# A nanobody against a peptidase A2 domain: review of the interface replacements

The site on this Peptidase A2 domain-containing protein posed a problem of mixed chemistry. Its exposed strands placed greasy methionine, isoleucine and proline side chains beside glutamates, an arginine and a histidine. A binder had to cover the nonpolar surface while leaving the neighbouring charges and backbone groups either partnered or open to water.

Target sequence: MGLVYVDIVVKHGDRRRDVRALVDSGATYTVLRRDVWEYLGLKPMGEMEFVLADGTTIRRGISEALVELPGYGERHTPVVLGESEDENLLGVVTLEIFGLVLDPFRRELRPIRALMK

Starting nanobody (VHH) sequence: QVQLQESGGGLVQAGGSLRLSCAASERISSFFMMGWYRQAPGKEREFVATIFWSGSTNYADSVKGRFTISRDNAKNTVYLQMNSLKPEDTAVYYCAAGRISGGKLTRYWGQGTQVTVSS

The predicted pose of the binder on its target:
């Protein structure tokens, strides 16, 4: 159960940033660390509230970015505006937008239709 | 409770056009994203098009250049203009809307409208 990383390009306006993101099928949303989204100039368009294991509540901004996934083109996707301690994650919503799933056996992304029996 | 109602489906000859409508029971500005999915018999539901609150759009490769998603906030309605229809576009088309609440993207689905493209 190794971790699966993918190199993506995140874009906003005239700026772009190469990001090595963890593909996390347990994460609903793609998350960008603070240094990434601050450089890109992303602004919150709304907020999300998370309840941590100790019962405390945190809030994170949500925005929209253009993500290029090499070999699969580029799509707009919701992104969580993470803090410096967060991981750069590629979440399920972004995978759905690309029509992809993580194949945990082959440790790669592939088209969703390939999972039909 | 959020309700989505599709309309505009029907039978059309290949090469023809249809416009689907999705009327929402709440203001569509409250959704982070809205879109269209479709499901043909014996196949999994697949993404067709989405429009974000910002106005940004995505299209599946199979429909890009032929389908256009749009919205009218005053009418609480999202549209899918489908041109140059092909028999492989035959499916039930579902409207979907996403709202972020409680740290989750909650998706609401319409009941679907049948589109049948004859050759």
């Amino acid at each position: 159960m190794g971790l699966v990383y993918v190199d993506i390009v995140v874009k906003h306006g005239d700026r772009r940033r190469d990001v090595r993101a963890l593909v996390d099928s347990g994460a609903t949303y793609t998350v960008l660390r603070r240094d990434v989204w601050e450089y890109l100039g992303l602004k919150p368009m709304g907020e999300m509230e998370f309840v941590l294991a100790d019962g405390t509540t945190i809030r994170r901004g949500i925005s929209e970015a253009l993500v290029e996934l090499p070999g699969y083109g580029e799509r707009h996707t919701p992104v969580v505006l993470g803090e410096s301690e967060d991981e750069n994650l590629l979440g399920v919503v972004t995978l759905e937008i690309f029509g992809l799933v993580l194949d945990p056996f082959r440790r790669e992304l592939r088209p969703i239709r390939a999972l039909m029996k | 409770q959020v309700q989505l109602q599709e309309s505009g489906g029907g039978l059309v000859q290949a090469g023809g056009s249809l416009r689907l409508s999705c009327a929402a029971s709440e203001r569509i500005s409250s959704f982070f994203m809205m879109g269209w999915y479709r499901q043909a018999p014996g196949k999994e539901r697949e993404f067709v098009a989405t429009i974000f609150w910002s106005g940004s759009t995505n299209y599946a490769d199979s429909v890009k250049g032929r389908f256009t998603i749009s919205r009218d906030n005053a009418k609480n309605t999202v549209y899918l203009q489908m041109n140059s229809l092909k028999p492989e576009d035959t499916a039930v088309y579902y409207c979907a809307a996403g709202r972020i609440s409680g740290g989750k993207l909650t998706r609401y689905w319409g009941q679907g409208t049948q589109v049948t493209v004859s050759s």

Every complex described here was modelled, so structures and binding outcomes alike are predictions rather than measurements. Residues are numbered sequentially along each chain, not by an antibody scheme. Each mutant was made from, and compared with, the best design up to that point, called the reference.

## 1. F32I and F52Y

The mutant carrying F32I and F52Y scored far below the starting design. Originally, Phe32 in CDR1 lay against target Ile62 and Pro78, while Phe52 in CDR2 covered target Glu64, His76, Thr77 and Pro78. The mutant could not be placed reliably. Both rings around the target proline had changed together, so neither replacement could take the blame alone.

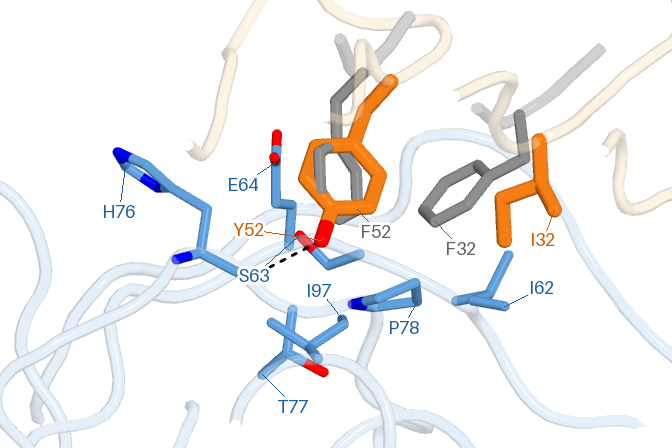
F32I and F52Y are shown near target Ile62, Glu64, His76 and Pro78, with old side chains gray, new ones orange and target residues blue. Here and below, any dashes link polar atoms that lie close in one sampled model; some don't hold up in repeat predictions, and the text doesn't count them.

## 2. N58S and K104R

With N58S and K104R, the design scored above the reference, and both replacements were carried forward. In CDR2, Ser58 kept the hydrogen bond that Asn58 had made to the backbone of target His76, but gave up the packing against target Arg75 and His76. In CDR3, Lys104 had only grazed target Tyr29 and Met48, and Arg104 found no lasting partner.

Elsewhere, binder Phe32 reached target Ser63 and binder Tyr37 gained a hydrogen bond to target Glu96, while binder Glu44 left target Met116. The smaller serine may have let the surfaces settle together, although its effect was not isolated.

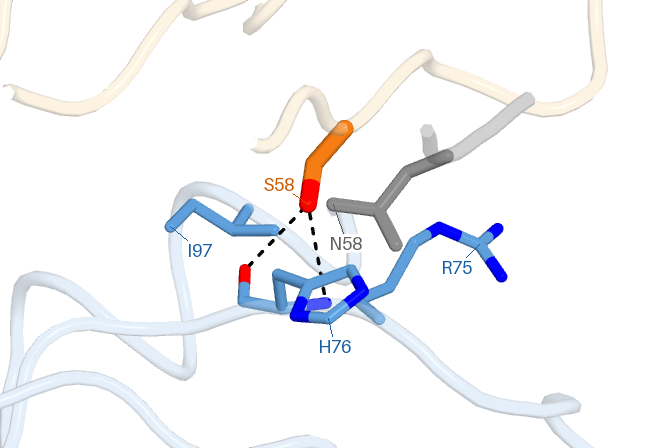
N58S is shown with target Arg75, His76 and Ile97.

## 3. S56H and S58Y

Together, S56H and S58Y scored far below the reference. Binder Ser56 had hydrogen-bonded to target Glu64 and rested against target His76, whose backbone bonded to binder Ser58. No dependable complex emerged. Two rings may have been too bulky for places where short hydroxyl side chains had fitted.

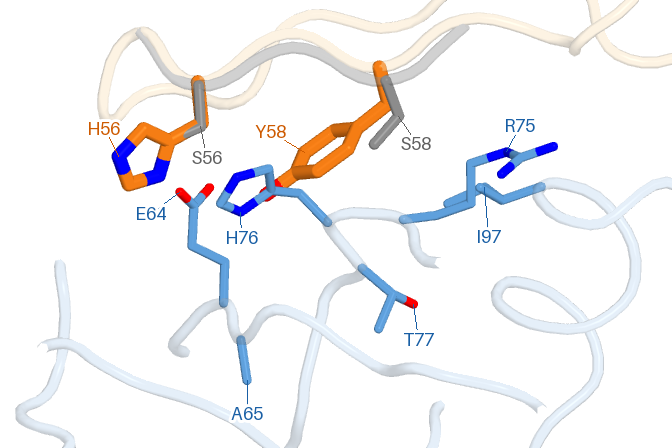
S56H and S58Y are laid onto the reference pose beside target Glu64, Arg75 and His76.

## 4. G102F and L105T

The CDR3 pair G102F and L105T also scored far below the reference. Binder Gly102 had made no persistent contact, whereas binder Leu105 had leaned on target Tyr29. The mutant's placement was uncertain. Threonine offers less nonpolar surface than leucine, and losing glycine restricts a loop's backbone, so either change could have contributed.

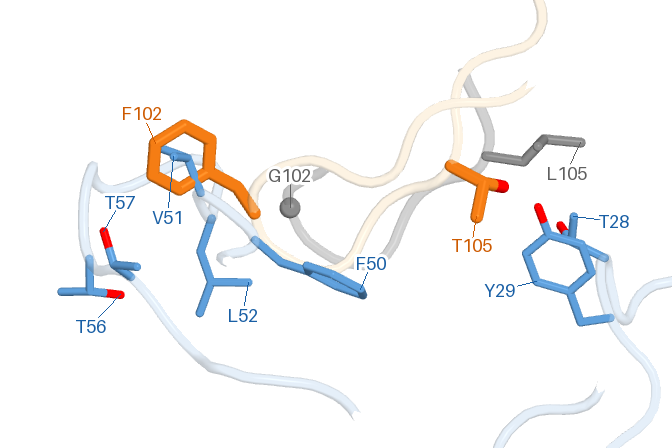
G102F and L105T are overlaid on the reference pose near target Thr28, Tyr29 and Phe50.

## 5. F32W and S56D

Combining F32W with S56D gave a score far below the reference. Binder Phe32 had fitted among target Met45, Ile62, Ser63 and Pro78, and binder Ser56 had bonded to target Glu64. The new contacts could not be trusted, but tryptophan may have crowded the first site, and aspartate would have brought a negative charge next to the glutamate.

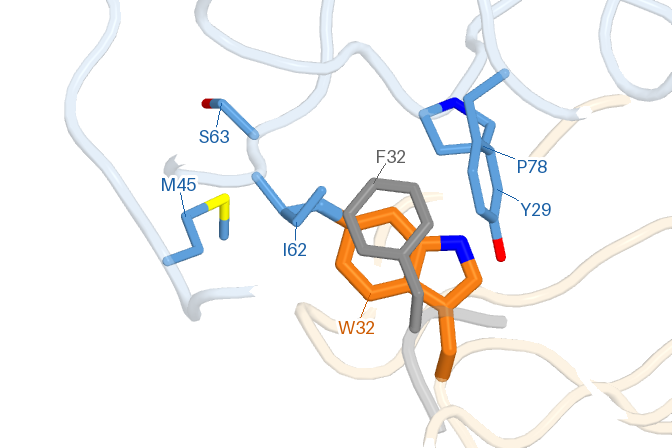
F32W appears among target Met45, Ile62, Ser63 and Pro78.

## 6. F52M

On its own, F52M scored far below the reference. Binder Phe52 had spanned target Glu64, His76, Thr77 and Pro78, and with methionine there the nanobody had no well-defined position. Because methionine is also nonpolar, the result suggested that the breadth and rigidity of the phenyl ring mattered as well as its greasiness.

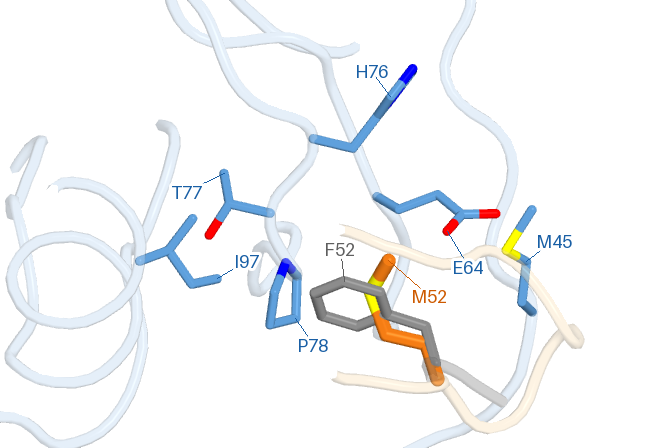
F52M is drawn with target Glu64, His76, Thr77 and Pro78.

## 7. W53L and R107L

The mutant with W53L and R107L scored far below the reference. Trp53 in CDR2 had lain against target Met45, and Arg107 in CDR3 had formed a salt bridge with target Glu96. No credible arrangement was found. Leucine could supply neither the broad indole surface nor the positive charge, and the two costs were not separated.

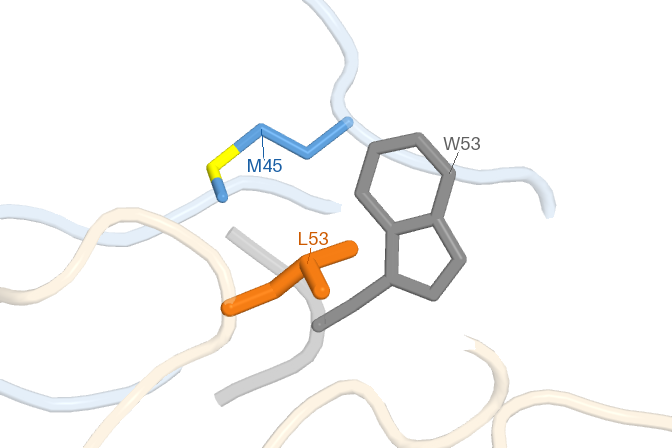
W53L is shown beside target Met45.

## 8. S58M and I100N

S58M with I100N left the score far below the reference. Binder Ser58 had bonded to the backbone of target His76, and Ile100 in CDR3 had touched target Ile62. The mutant's geometry remained unresolved. Removing a hydroxyl from a polar contact and putting an amide into a nonpolar one were both plausible penalties.

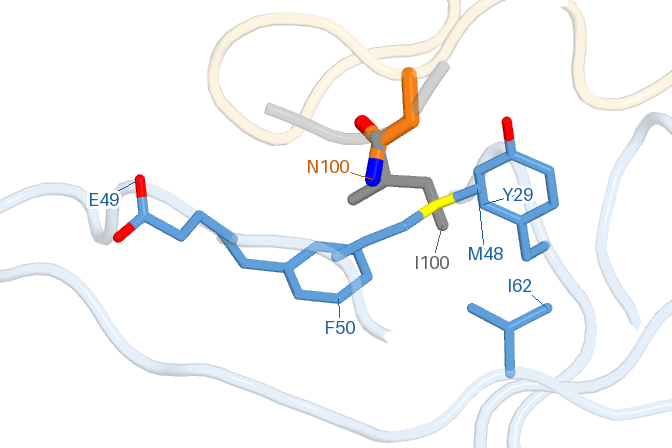
I100N appears with target Tyr29, Met48 and Ile62.

## 9. F32R

The single replacement F32R scored far below the reference. The binder's ring had covered target Met45, Ile62, Ser63 and Pro78, and the arginine mutant yielded no convincing complex. This largely nonpolar patch probably offered too little compensation for taking a charged group out of water.

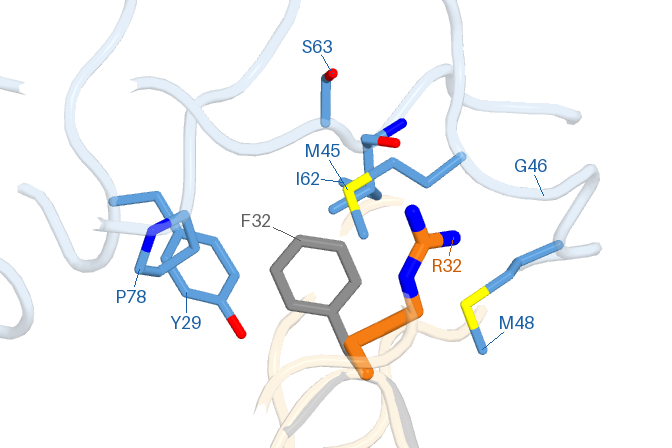
F32R is superimposed on the reference pose among target Met45, Ile62, Ser63 and Pro78.

## 10. F32N and L105F

Paired, F32N and L105F scored far below the reference. Asparagine put a small polar group where binder Phe32 had covered the patch around target Ile62, and phenylalanine enlarged binder Leu105, the partner of target Tyr29. With no reliable model of the new contacts, lost nonpolar packing at binder position 32 was a reasonable but unproven explanation.

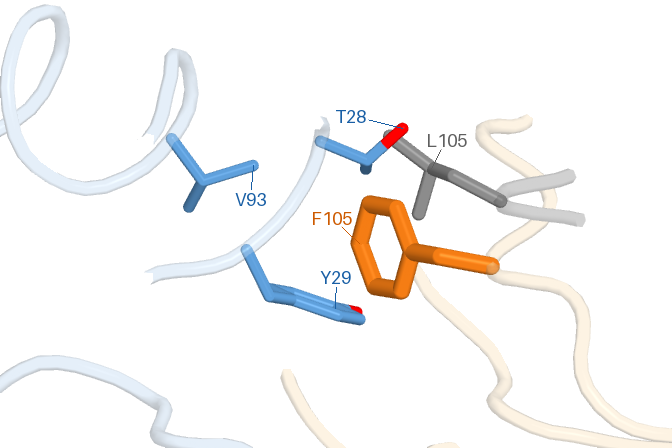
L105F is laid onto the reference pose near target Thr28, Tyr29 and Val93.

## 11. F52Y and I100L

The mutant bearing F52Y and I100L scored below the reference. The nanobody adopted a different pose, in which its Tyr52 still met target Glu64 and His76 but no longer reached Thr77 or Pro78. Binder Leu100 lay against target Tyr29 and Pro78, whereas Ile100 had met target Ile62. The added hydroxyl may have displaced the ring, but either replacement could have driven the rearrangement.

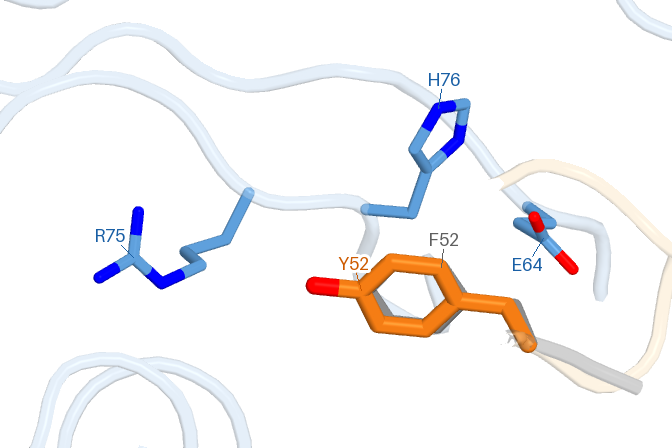
F52Y is shown near target Glu64, Arg75 and His76, with the reference binder laid onto the new pose.

## 12. S56R

S56R alone scored far below the reference. Binder Ser56 had hydrogen-bonded to target Glu64 while touching target His76. Arginine could in principle pair with that glutamate, yet no trustworthy complex resulted. The position appeared to need a short hydrogen-bonding group more than a complementary charge.

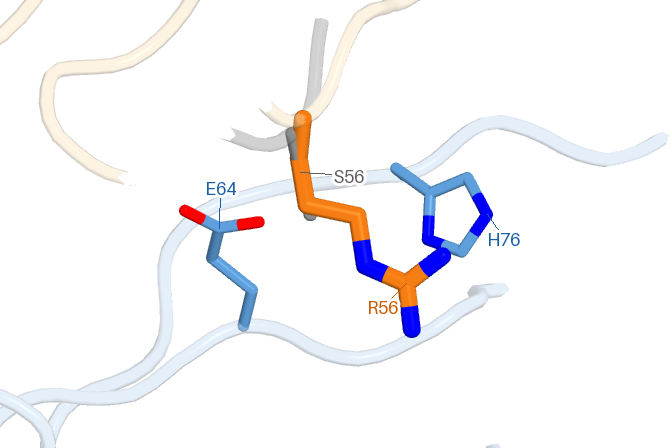
S56R is drawn beside target Glu64 and His76.

## 13. T57I

T57I scored above the reference and was carried forward. This CDR2 residue only brushed target His76, as either threonine or isoleucine, so its own contacts did not explain the gain. In the binder's framework, Glu46 gained a salt bridge to target Arg113, although binder Arg38 and Lys43 also brought like charges close to that arginine.

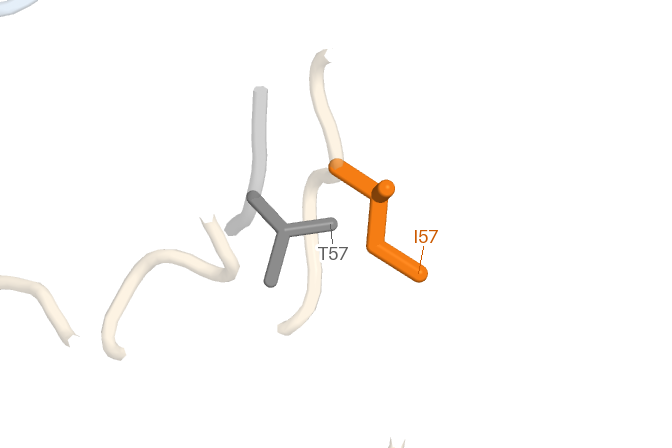
T57I is shown with no target residue near enough to be drawn.

## 14. S54Y and L105M

With S54Y and L105M, the score fell far below the new reference. Ser54 in CDR2 had hydrogen-bonded to target Glu64, and binder Leu105 had nestled against target Tyr29 and Met48. The mutant could not be positioned with confidence. Tyrosine probably held its hydroxyl too far out to stand in for serine, though the more flexible methionine may also have hurt.

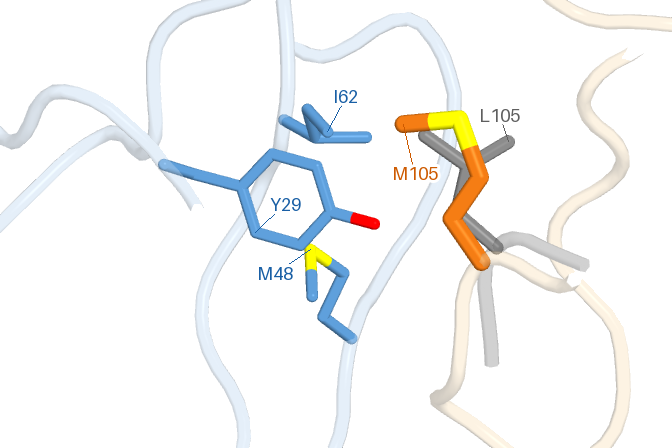
L105M appears with target Tyr29, Met48 and Ile62.

## 15. F32L and I57T

F32L, combined with the reversion I57T, scored far below the reference. Binder Phe32 had contacted target Met45, Ile62, Ser63 and Pro78, while binder Ile57 had skimmed target His76. The new interface was indeterminate. Leucine may have covered the patch less fully than the ring, but the mutant also undid a favorable replacement.

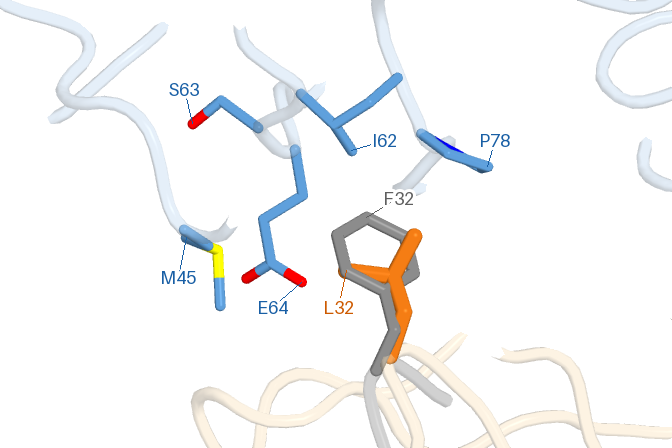
F32L is shown among target Met45, Ile62, Ser63 and Pro78.

## 16. I100L and R107K

The CDR3 replacements I100L and R107K scored far above the reference, and both were kept. Binder Leu100 lay against target Gly46 and Glu47, where Ile100 had touched target Ile62. Binder Lys107 preserved the salt bridge to target Glu96. In the framework, the unfavorable approach of Arg38 to target Arg113 disappeared, as did the bridge from binder Glu46 to that arginine and a contact between binder Lys43 and target Met116.

Leucine branches farther from the backbone than isoleucine, which may have suited the target strand. However, I100L had also been part of mutant 11, which scored below its reference in another pose. Any benefit from it may therefore depend on context, and it could not be separated from that of the lysine.

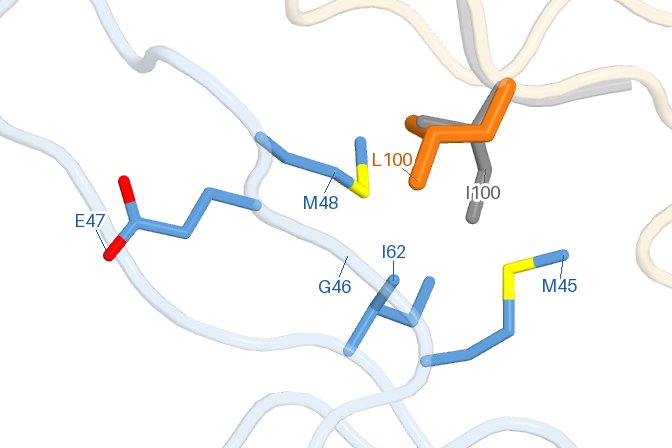
I100L is drawn with target Gly46, Glu47, Met48 and Ile62.

## 17. W53I and G103L

W53I together with G103L scored far below the reference. Binder Trp53 had spread across target Met45, Ser63 and Glu64, whereas Ile53 scarcely reached the methionine. In CDR3, Leu103 retained glycine's backbone-to-backbone hydrogen bond with target Glu49 and added packing against target Glu49 and Arg59. Binder Leu100 exchanged target Gly46 for Ile62. The lost indole surface was a likely cost, although the leucine at binder position 103 may have imposed its own despite the added contacts.

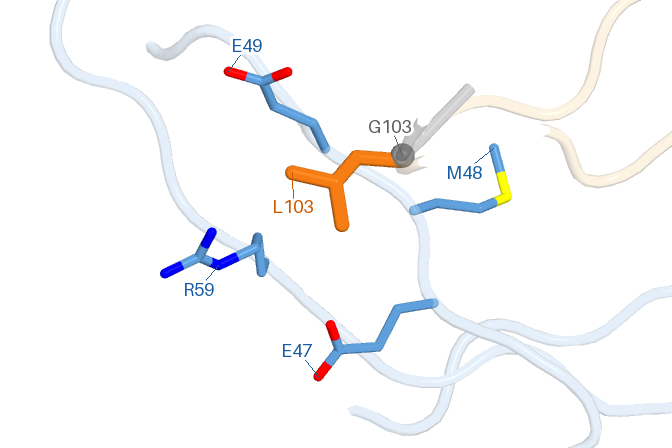
G103L appears beside target Glu47, Met48, Glu49 and Arg59.

## 18. S56R and L100F

The mutant combining S56R and L100F scored far below the reference. Binder Ser56 had engaged target Glu64 and His76, and binder Leu100 had rested on target Gly46 and Glu47. No secure placement was obtained. Since S56R had already been very damaging alone, the result said little about phenylalanine at binder position 100.

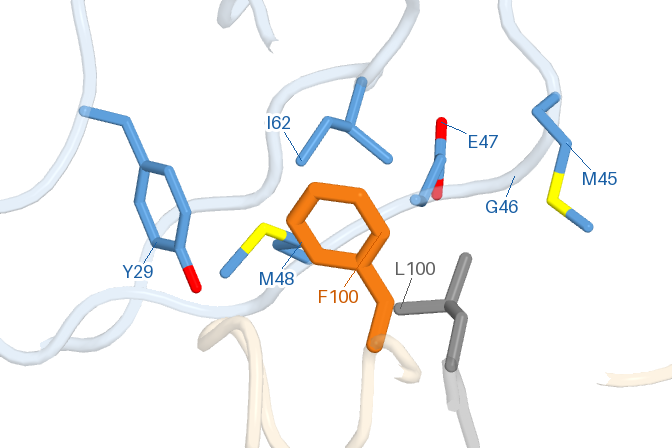
L100F is overlaid on the reference pose near target Gly46, Glu47, Met48 and Ile62.

## 19. G103R

By itself, G103R scored far below the reference. The backbone pairing between binder Gly103 and target Glu49 gave way to a backbone hydrogen bond from binder Arg103 to target Thr28. Binder Leu105 also lost its backbone hydrogen bond to target Tyr29. Leucine at position 103 had preserved the pairing, so the disruption seemed to reflect arginine's length or charge more than the mere presence of a side chain.

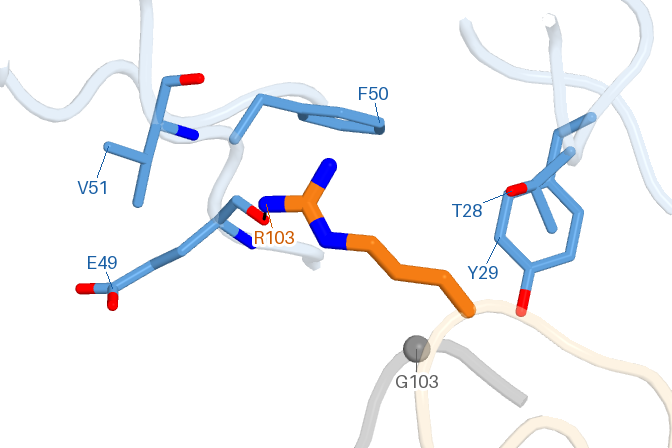
G103R is shown near target Thr28, Tyr29 and Glu49, with the reference binder laid onto the new pose.

## The best design and what the predictions favor

Mutant 16 was the best design overall. It carried T57I, N58S, I100L, K104R and R107K, scored far above the start, and had a confidently predicted interface.

Final sequence: QVQLQESGGGLVQAGGSLRLSCAASERISSFFMMGWYRQAPGKEREFVATIFWSGSISYADSVKGRFTISRDNAKNTVYLQMNSLKPEDTAVYYCAAGRLSGGRLTKYWGQGTQVTVSS

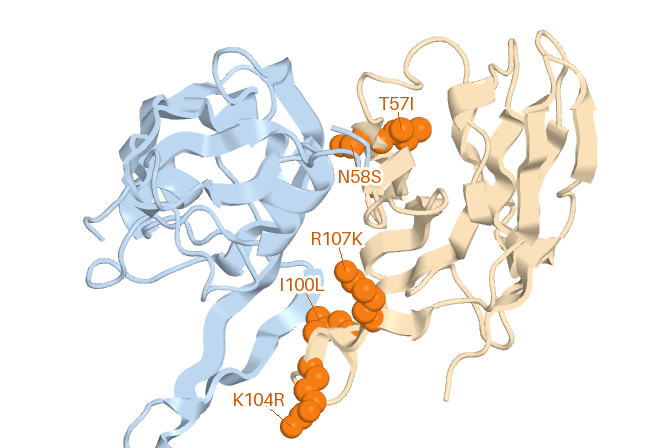
The whole final complex is shown with the target pale blue, the binder pale orange and the side chains that differ from the start as orange spheres.

The predictions favor an aromatic core on the binder: Phe32 over target Met45, Ile62, Ser63 and Pro78, Phe52 over target Glu64 and His76 through Pro78, and Trp53 across target Met45, Ser63 and Glu64. Every mutant that altered one of these rings scored below its reference, although only F32R and F52M were tested alone. Beside the rings, the models favor small hydrogen-bonding side chains, with binder Ser54 and Ser56 meeting target Glu64 and binder Ser58 meeting the backbone of target His76. Isoleucine is preferred to threonine at binder position 57, for no clear structural reason.

In CDR3, the favored arrangement has nonpolar Leu100 against target Gly46 and Glu47, Gly103 paired with the backbone of target Glu49, and Leu105 on target Tyr29 and Met48. Salt bridges from binder Lys107 to target Glu96 and from binder Asp61 to target Arg75 complement this packing.

The predictions argue against arginine at binder positions 32, 56 and 103, even where a target glutamate lies close by, and against trading the Phe52 ring for a flexible chain. Less directly, through paired replacements, they also discourage enlarging the CDR2 serines, resizing the aromatic side chains or removing the positive charge at binder position 107.